A minibinder against a Sulfurovum transglutaminase family protein

A tyrosine lay on a helix near the amino terminus of the target, a transglutaminase family protein from Sulfurovum sp. bin170. Like any tyrosine, it combined a flat aromatic ring with a hydroxyl able to give or accept a hydrogen bond.

The target sequence, possibly one domain of the protein, was: MQKYLEETPIVDYSNKKVYSLAMNLANGCKTDTQITKKCFEYVRDNINHSGDYRDEITTYKASDVLKYKTGWCYAKSHLLAGLLRANGIPTGFCYQRLSCSEYKKDIYCLHGLNSIYLKEFGWYRVDARGNKEGVNAQFNPPHEQLAFKIEEHEFDLPVIYSEPLDEVVCALKKYKNYDEMIENFPDVESQYV

The starting design, a helical minibinder of 63 residues, was: MDLFRRLQQEMGATTAQALDDLDLSVKEFMRYLKEFAELNKGNPDAITAEDFVEYLKRKVAER

Predicted structure:
């Protein structure tokens, strides 16, 4: 559990704005479940998905996602982890290998989301990428309601990671904007295929 | 809920004001909160957020 509460250079929740937001979102909440709902809905609804908005910056640190109000699904999951870990709620990173058909035909890539440990439900996944037509991610424990349904040849990676995958972080650091990212989405080694 | 988390939640949204008023970084604030919770673990129910704010004022005055 402790590693899912740690601050890291990517999940930098000691940044004053991230920490203050985490405390403000928890204000009036009595349970970790209530805090999680507030933080999830904030990130889902108030941070642009960089692909949907074609934003000209690629963020990766929780503090930068908040500062610029934009992130790819991976980066948005970094901010959500920051908000929850600041509130003492164990939060990990999950990935799905999905078809990237929205962006490029016949290509697979990672989609990033979170799993959150709630005493009432255990590890519960949420997907704060951002809703749009055909995407309706919600917080409905014990029932998951993620952004995407797993289709043929797609799958969940089986691990709840305590830090973002190196492949993800490297891509977010290397590819600076929408045009670069859509040609270079991170994927995983063949052992998962 | 341990004393650290209870005091953190009781401070809540007032944390940002305390950081500014006392010229504290978040890392300093969290360090003092951990120290204060440890010092008072023997009698946690008697401890309030106001007690912690007074502790912060003393620690800032000492540095």
């Amino acid at each position: 559990m402790q590693k899912y509460l740690e601050e890291t250079p990517i999940v930098d929740y000691s940044n004053k704005k991230v920490y203050s937001l985490a405390m403000n979102l928890a204000n009036g909440c009595k349970t970790d479940t209530q805090i999680t709902k507030k933080c999830f809905e904030y990130v889902r609804d108030n941070i642009n998905h960089s692909g949907d908005y074609r934003d000209e910056i690629t963020t990766y640190k929780a503090s930068d996602v908040l500062k610029y109000k934009t992130g790819w699904c991976y980066a948005k999951s970094h901010l959500l982890a920051g908000l929850l870990r600041a509130n003492g709620i164990p939060t990990g990173f999950c990935y799905q290998r999905l078809s990237c058909s929205e962006y490029k035909k016949d290509i697979y890539c990672l989609h990033g989301l979170n799993s959150i440990y709630l005493k009432e439900f255990g590890w519960y996944r949420v997907d704060a990428r951002g809703n749009k037509e055909g995407v309706n991610a919600q917080f409905n424990p014990p029932h998951e309601q993620l952004a995407f349904k797993i289709e043929e040849h797609e799958f969940d990676l089986p691990v709840i990671y305590s830090e973002p995958l190196d492949e993800v972080v490297c891509a977010l650091k290397k590819y600076k904007n929408y045009d670069e990212m859509i040609e270079n989405f991170p994927d995983v080694e063949s052992q998962y295929v | 809920m341990d004393l650290f988390r209870r005091l953190q939640q009781e401070m809540g949204a007032t944390t940002a004001q305390a950081l500014d008023d006392l010229d504290l970084s978040v890392k300093e604030f969290m360090r003092y909160l951990k120290e204060f919770a440890e010092l008072n673990k023997g009698n946690p129910d008697a401890i309030t957020a106001e007690d912690f704010v007074e502790y912060l004022k003393r620690k800032v005055a000492e540095r």

Each mutant was made from the best design so far, called the reference, and compared with it. All structures and binding outcomes here were predicted, and none was measured.

The starting design had no reliable placement on the target, so Met30, in its third helix, had no assignable partner. The mutation M30R was predicted to make it a much tighter binder. Arg30 lay against target Tyr19 and formed a hydrogen bond with it. Arginine offers both a long stem for packing and a polar tip, a combination that probably helped fix the binder in place. This mutant became the reference.

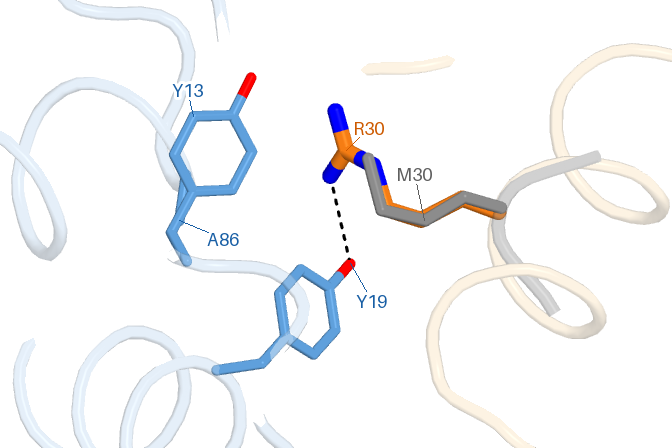
M30R near target Tyr13, Tyr19 and Ala86, with the old side chain gray, the new one orange and target residues blue. Throughout, dashed lines are the polar contacts of just the one model drawn; the text counts only contacts that most of the models share.

V26I added one carbon to binder Val26, which rested against target Ser14, Lys16 and Tyr19 from the same helix. The modelled complex was far looser than with the reference. The binder shifted, leaving Ile26 grazing target Ser162 and Glu163, while binder Arg5, Gln8 and Lys27 lost their respective contacts with target Gly88, Tyr19 and Ser14. The original niche apparently had little room to spare.

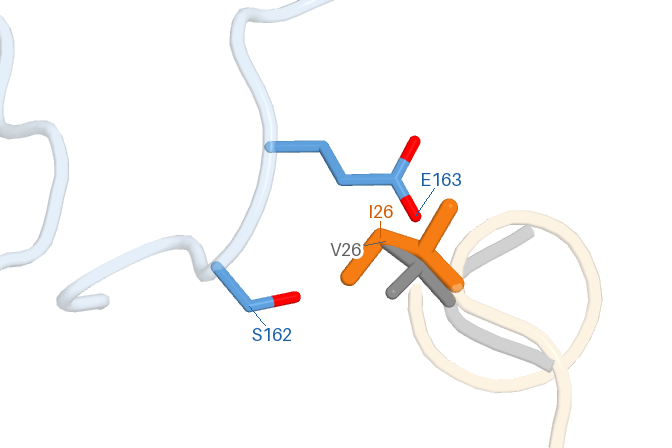
V26I near target Ser162 and Glu163, with the old binder laid onto the new pose.

A13K put a lysine in the binder loop where Ala13 touched target Asn27. The predicted effect on the binder's hold was a large loosening. No dependable binding arrangement emerged, so contacts could not explain the loss, although a positive charge may have been unwelcome there.

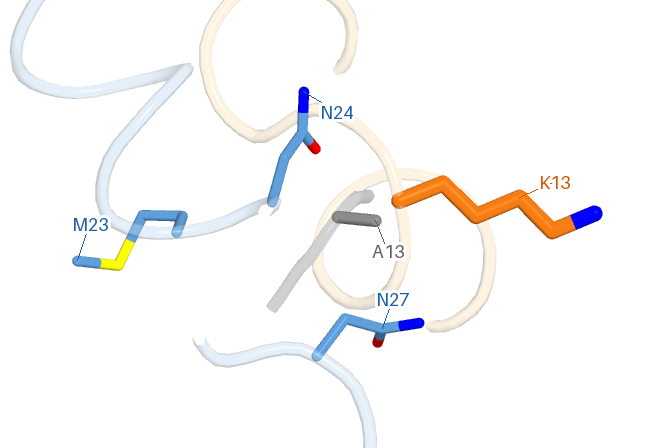
A13K laid onto the earlier design's pose, near target Met23, Asn24 and Asn27.

A13E replaced the same alanine beside target Asn27 with glutamate. It was expected to make the binder tighter than the reference. Glu13 kept the contact with Asn27, and binder Gln9 gained a hydrogen bond to the backbone of target Cys29. Since lysine and glutamate are both long, their opposite outcomes suggested that charge mattered more than size, though no salt bridge appeared. A13E was carried forward.

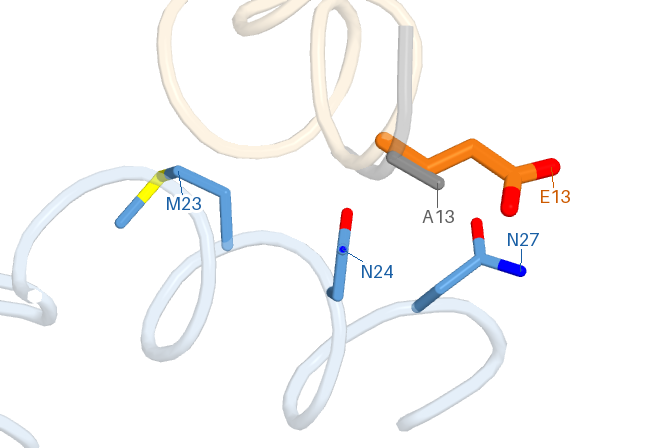
A13E near target Met23, Asn24 and Asn27.

K27S and R30I together altered the binder's third helix, where Lys27 met target Ser14 and Arg30 packed and hydrogen-bonded with target Tyr19. The complex bearing both was computed to be much looser, and the binder had no settled position. Loss of the arginine's bond was a plausible cause, but the two mutations could not be judged separately.

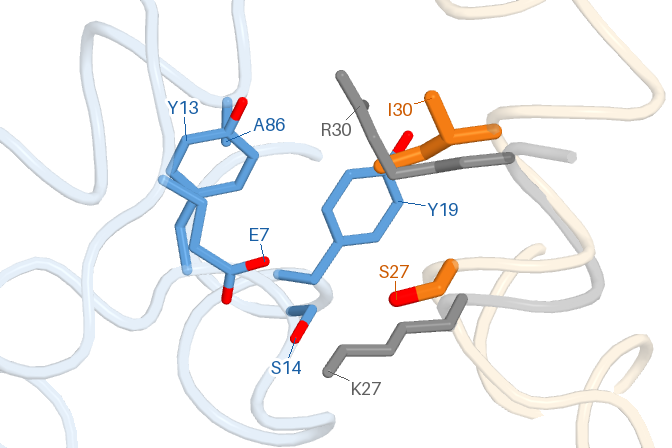
K27S and R30I near target Glu7, Tyr13, Ser14, Tyr19 and Ala86.

F4R changed binder Phe4, a first-helix residue without a steady target partner, while E13G removed the side chain next to target Asn27. Together they greatly weakened the predicted hold, and the binder could not be placed with confidence. Arginine might have disturbed the binder's own packing, or glycine might have made the loop too flexible.

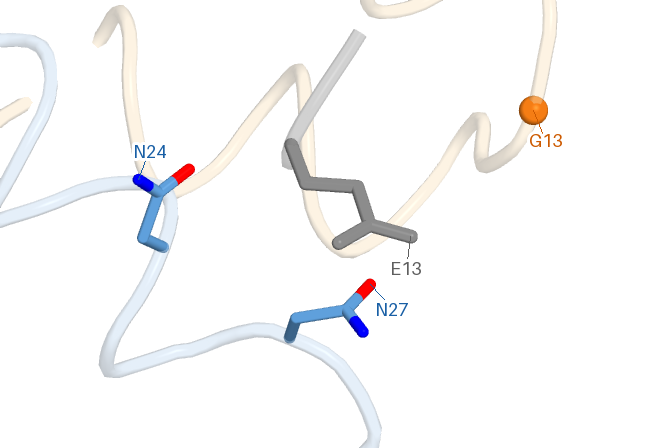
E13G laid onto the earlier design's pose, near target Asn24 and Asn27.

Q8M replaced Gln8 of the binder's first helix, which touched target Met23 and hydrogen-bonded to both Tyr19 and the backbone of Ala86. The mutation was predicted to give a far looser binder, with no well-defined position on the target. Methionine is about as long as glutamine but lacks its amide, so those hydrogen bonds were probably what the site required.

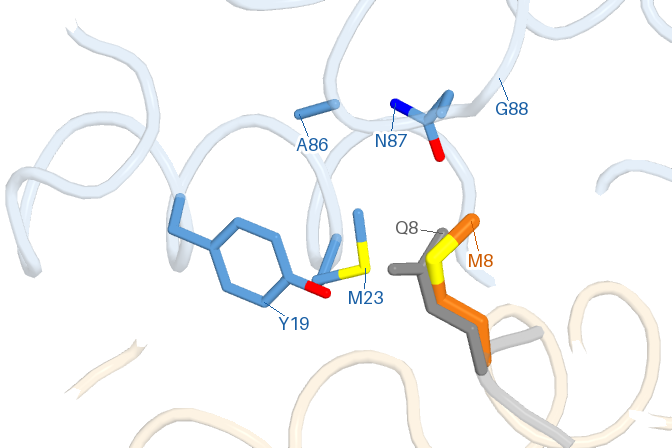
Q8M near target Tyr19, Met23, Ala86, Asn87 and Gly88.

V26M put a longer, unbranched side chain where binder Val26 met target Ser14, Lys16 and Tyr19. The resulting complex was modelled as much looser than with the reference, and its geometry was uncertain. Methionine's flexibility apparently did not make up for its extra size.

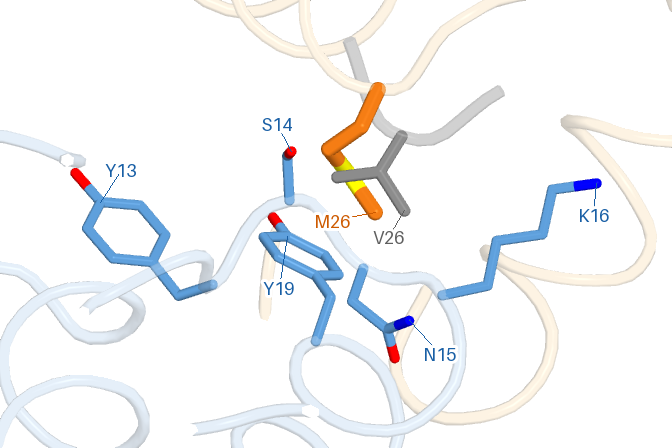
V26M near target Tyr13, Ser14, Asn15, Lys16 and Tyr19.

F29Y added a hydroxyl to Phe29, whose ring reached from the binder's third helix to target Tyr19. The computed effect was a tighter hold. Tyr29 still leaned on Tyr19 and made no new hydrogen bond to the target, so the contacts left the gain unexplained. A more polar ring may have suited a partly exposed position. The reference now carried M30R, A13E and F29Y.

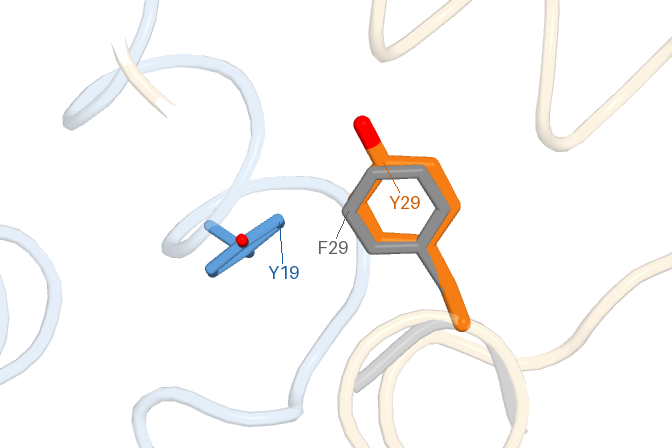
F29Y beside target Tyr19.

R30V exchanged binder Arg30, with its packing and hydrogen bond to target Tyr19, for a short nonpolar residue. It was expected to make binding much looser. Val30 still touched Tyr19 but could not form the bond. As with the original methionine, a nonpolar side chain seemed insufficient, which pointed to the value of arginine's polar tip.

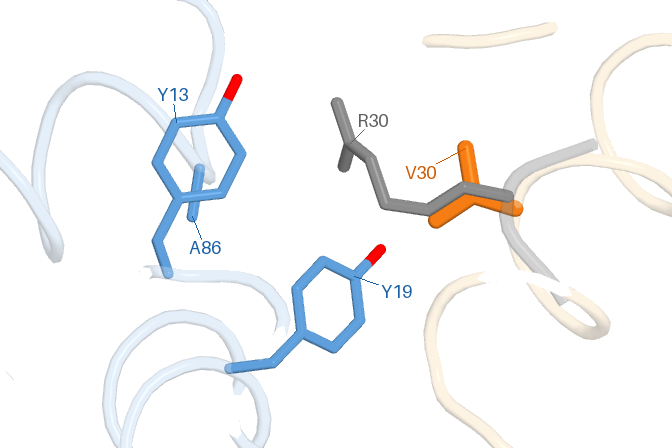
R30V near target Tyr13, Tyr19 and Ala86.

V26R introduced arginine where binder Val26 sat among target Ser14, Lys16 and Tyr19. The predicted complex was far looser than with the reference, and no credible placement remained. Charge repulsion from Lys16 may have contributed, but excess bulk was the simpler explanation, since it also covered isoleucine and methionine.

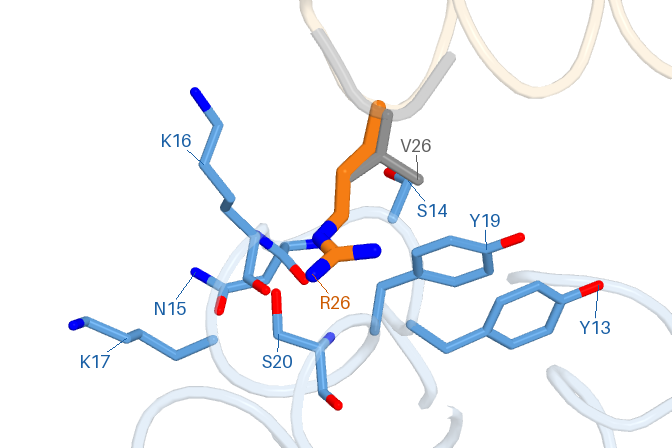
V26R laid onto the earlier design's pose, near target residues including Ser14, Lys16 and Tyr19.

T15F placed an aromatic ring in the binder's second helix, where Thr15 contacted target Tyr19 and Met23. The modelled hold became looser. Phe15 kept both partners and also reached target Ser20, while binder Glu13 gained a hydrogen bond to target Asn24. The added contacts did not account for the decline; perhaps the ring fitted only at some cost to the surrounding packing.

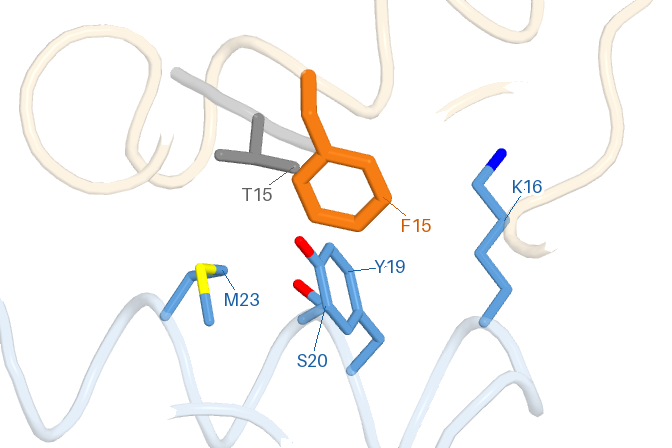
T15F near target Lys16, Tyr19, Ser20 and Met23.

D2S removed the charge of binder Asp2, a loop residue with no lasting target contact. It left the binder neither tighter nor looser in the prediction. Ser2 likewise found no steady partner, as would be expected outside the interface, and the reference kept its aspartate.

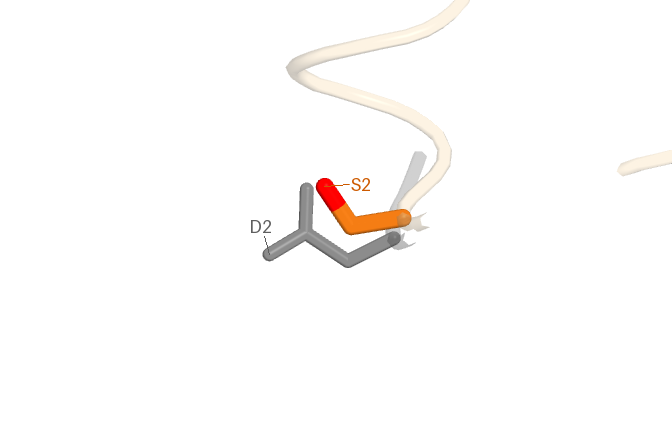
D2S, with no target residue close enough to be drawn.

Q9L and T14N came together. In the binder's first helix, Gln9 by now only brushed target Cys29 and Ile35, and in its second helix Thr14 had no steady target contact. The complex with this mutant was predicted to be tighter. Leu9 settled against target Ala26, Asn14 remained without a partner, and the backbone of binder Glu13 gained a hydrogen bond to target Asn27. Nonpolar packing by leucine could have helped, as could an effect of asparagine on the adjoining loop. Neither was tested alone, and both entered the reference.

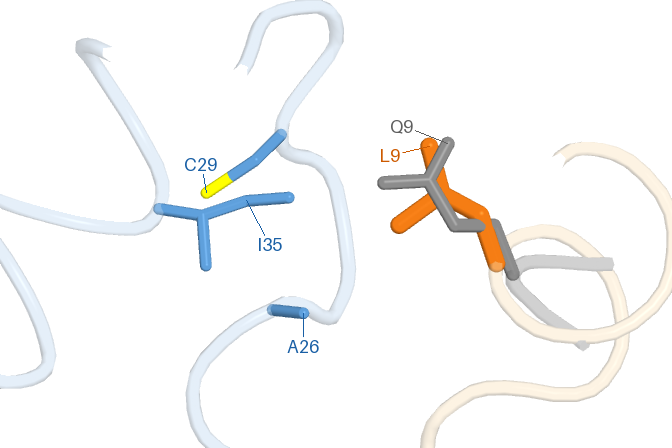
Q9L near target Ala26, Cys29 and Ile35.

L9E put a carboxylate where binder Leu9 lay against target Ala26. The expected effect was a much looser hold. Glu9 made only glancing contact with target Ile35, and the bond from the binder's Glu13 backbone to target Asn27 disappeared. This largely nonpolar patch probably offered a charged group little in return for shedding water.

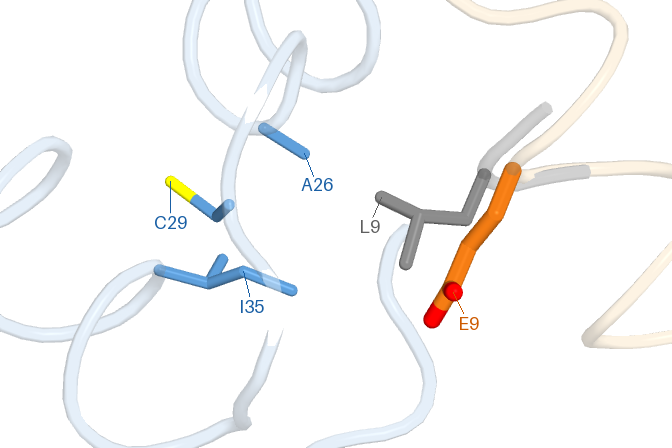
L9E near target Ala26, Cys29 and Ile35.

M1L and R30F changed binder Met1, which just reached target Lys30, and binder Arg30, which now hydrogen-bonded to the backbone of target Ala86 besides packing and bonding with Tyr19. The pair was computed to make a far looser binder that lacked a reliable placement. Although M1L could not be excluded as a cause, the result matched the other cases with a nonpolar residue at position 30.

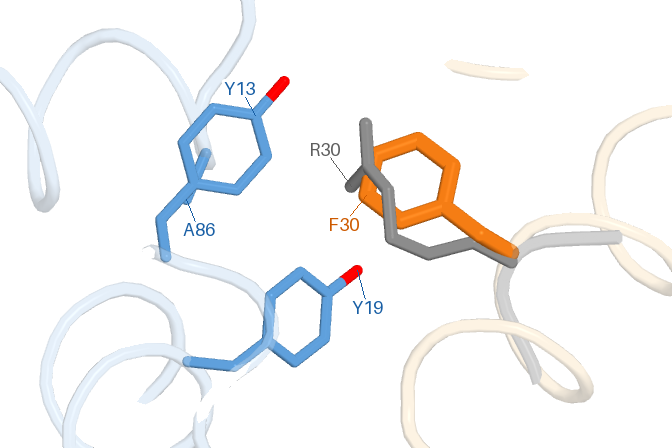
R30F near target Tyr13, Tyr19 and Ala86.

R5H replaced Arg5 in the binder's first helix, which formed a salt bridge with target Asp32, hydrogen-bonded to the backbone of Asn87 and lay against Gly88. The modelled complex was about as tight as with the reference. Yet His5 only skimmed Asn87 and Gly88. The arginine's polar contacts may have been worth little because water competed for them. The mutation was not carried forward.

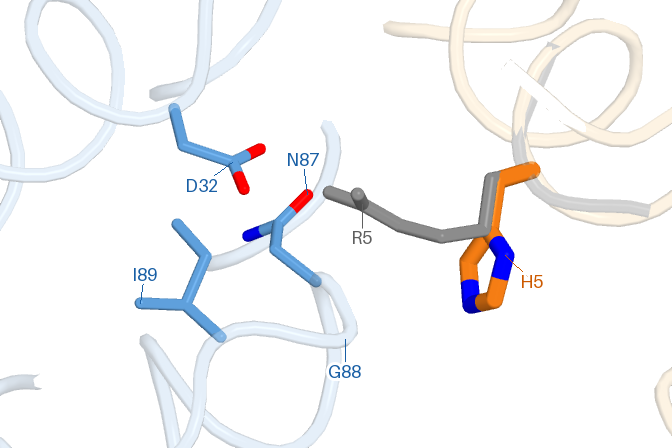
R5H near target Asp32, Asn87, Gly88 and Ile89.

L9S substituted a small polar residue for binder Leu9, the partner of target Ala26. The predicted hold loosened greatly, and Ser9 scarcely reached target Cys29. Serine is uncharged, so the loss it shared with glutamate most likely reflected the missing nonpolar surface of leucine.

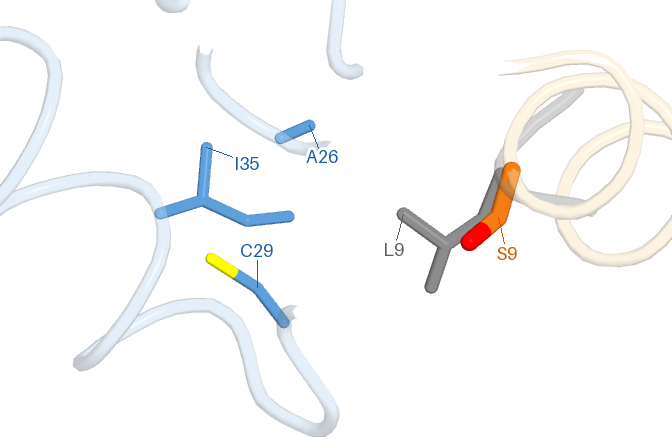
L9S near target Ala26, Cys29 and Ile35.

The best design overall carried Q9L, A13E, T14N, F29Y and M30R. It had a confidently modelled interface and was predicted to bind far more tightly than the starting design.

Its sequence was: MDLFRRLQLEMGENTAQALDDLDLSVKEYRRYLKEFAELNKGNPDAITAEDFVEYLKRKVAER

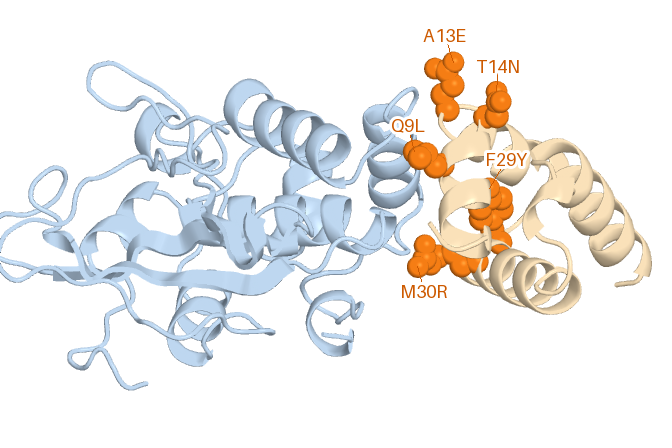
The whole final complex, with the target pale blue, the binder pale orange and the side chains that differ from the start as orange spheres.

The predictions favored a binder that surrounded target Tyr19 with both packing and hydrogen bonds. Binder Gln8 and Arg30 supplied polar groups that reached this tyrosine and the backbone of target Ala86. Around them, the preferred binder residues were a compact valine at 26, tyrosine over phenylalanine at 29, and threonine over phenylalanine at 15. Farther along the target helix, the models favored a nonpolar leucine at binder position 9 against Ala26 and glutamate at 13 beside Asn27. Binder Leu19 and Asp20 met target Lys16 through packing and a salt bridge respectively, but their importance was untested.

The changes to avoid, by these predictions, were nonpolar replacements at binder positions 8 and 30, anything larger than valine at 26, a bulky ring at 15, lysine at 13, and a small polar or acidic residue at 9. Position 2 tolerated serine, and position 5 tolerated histidine despite losing its salt bridge.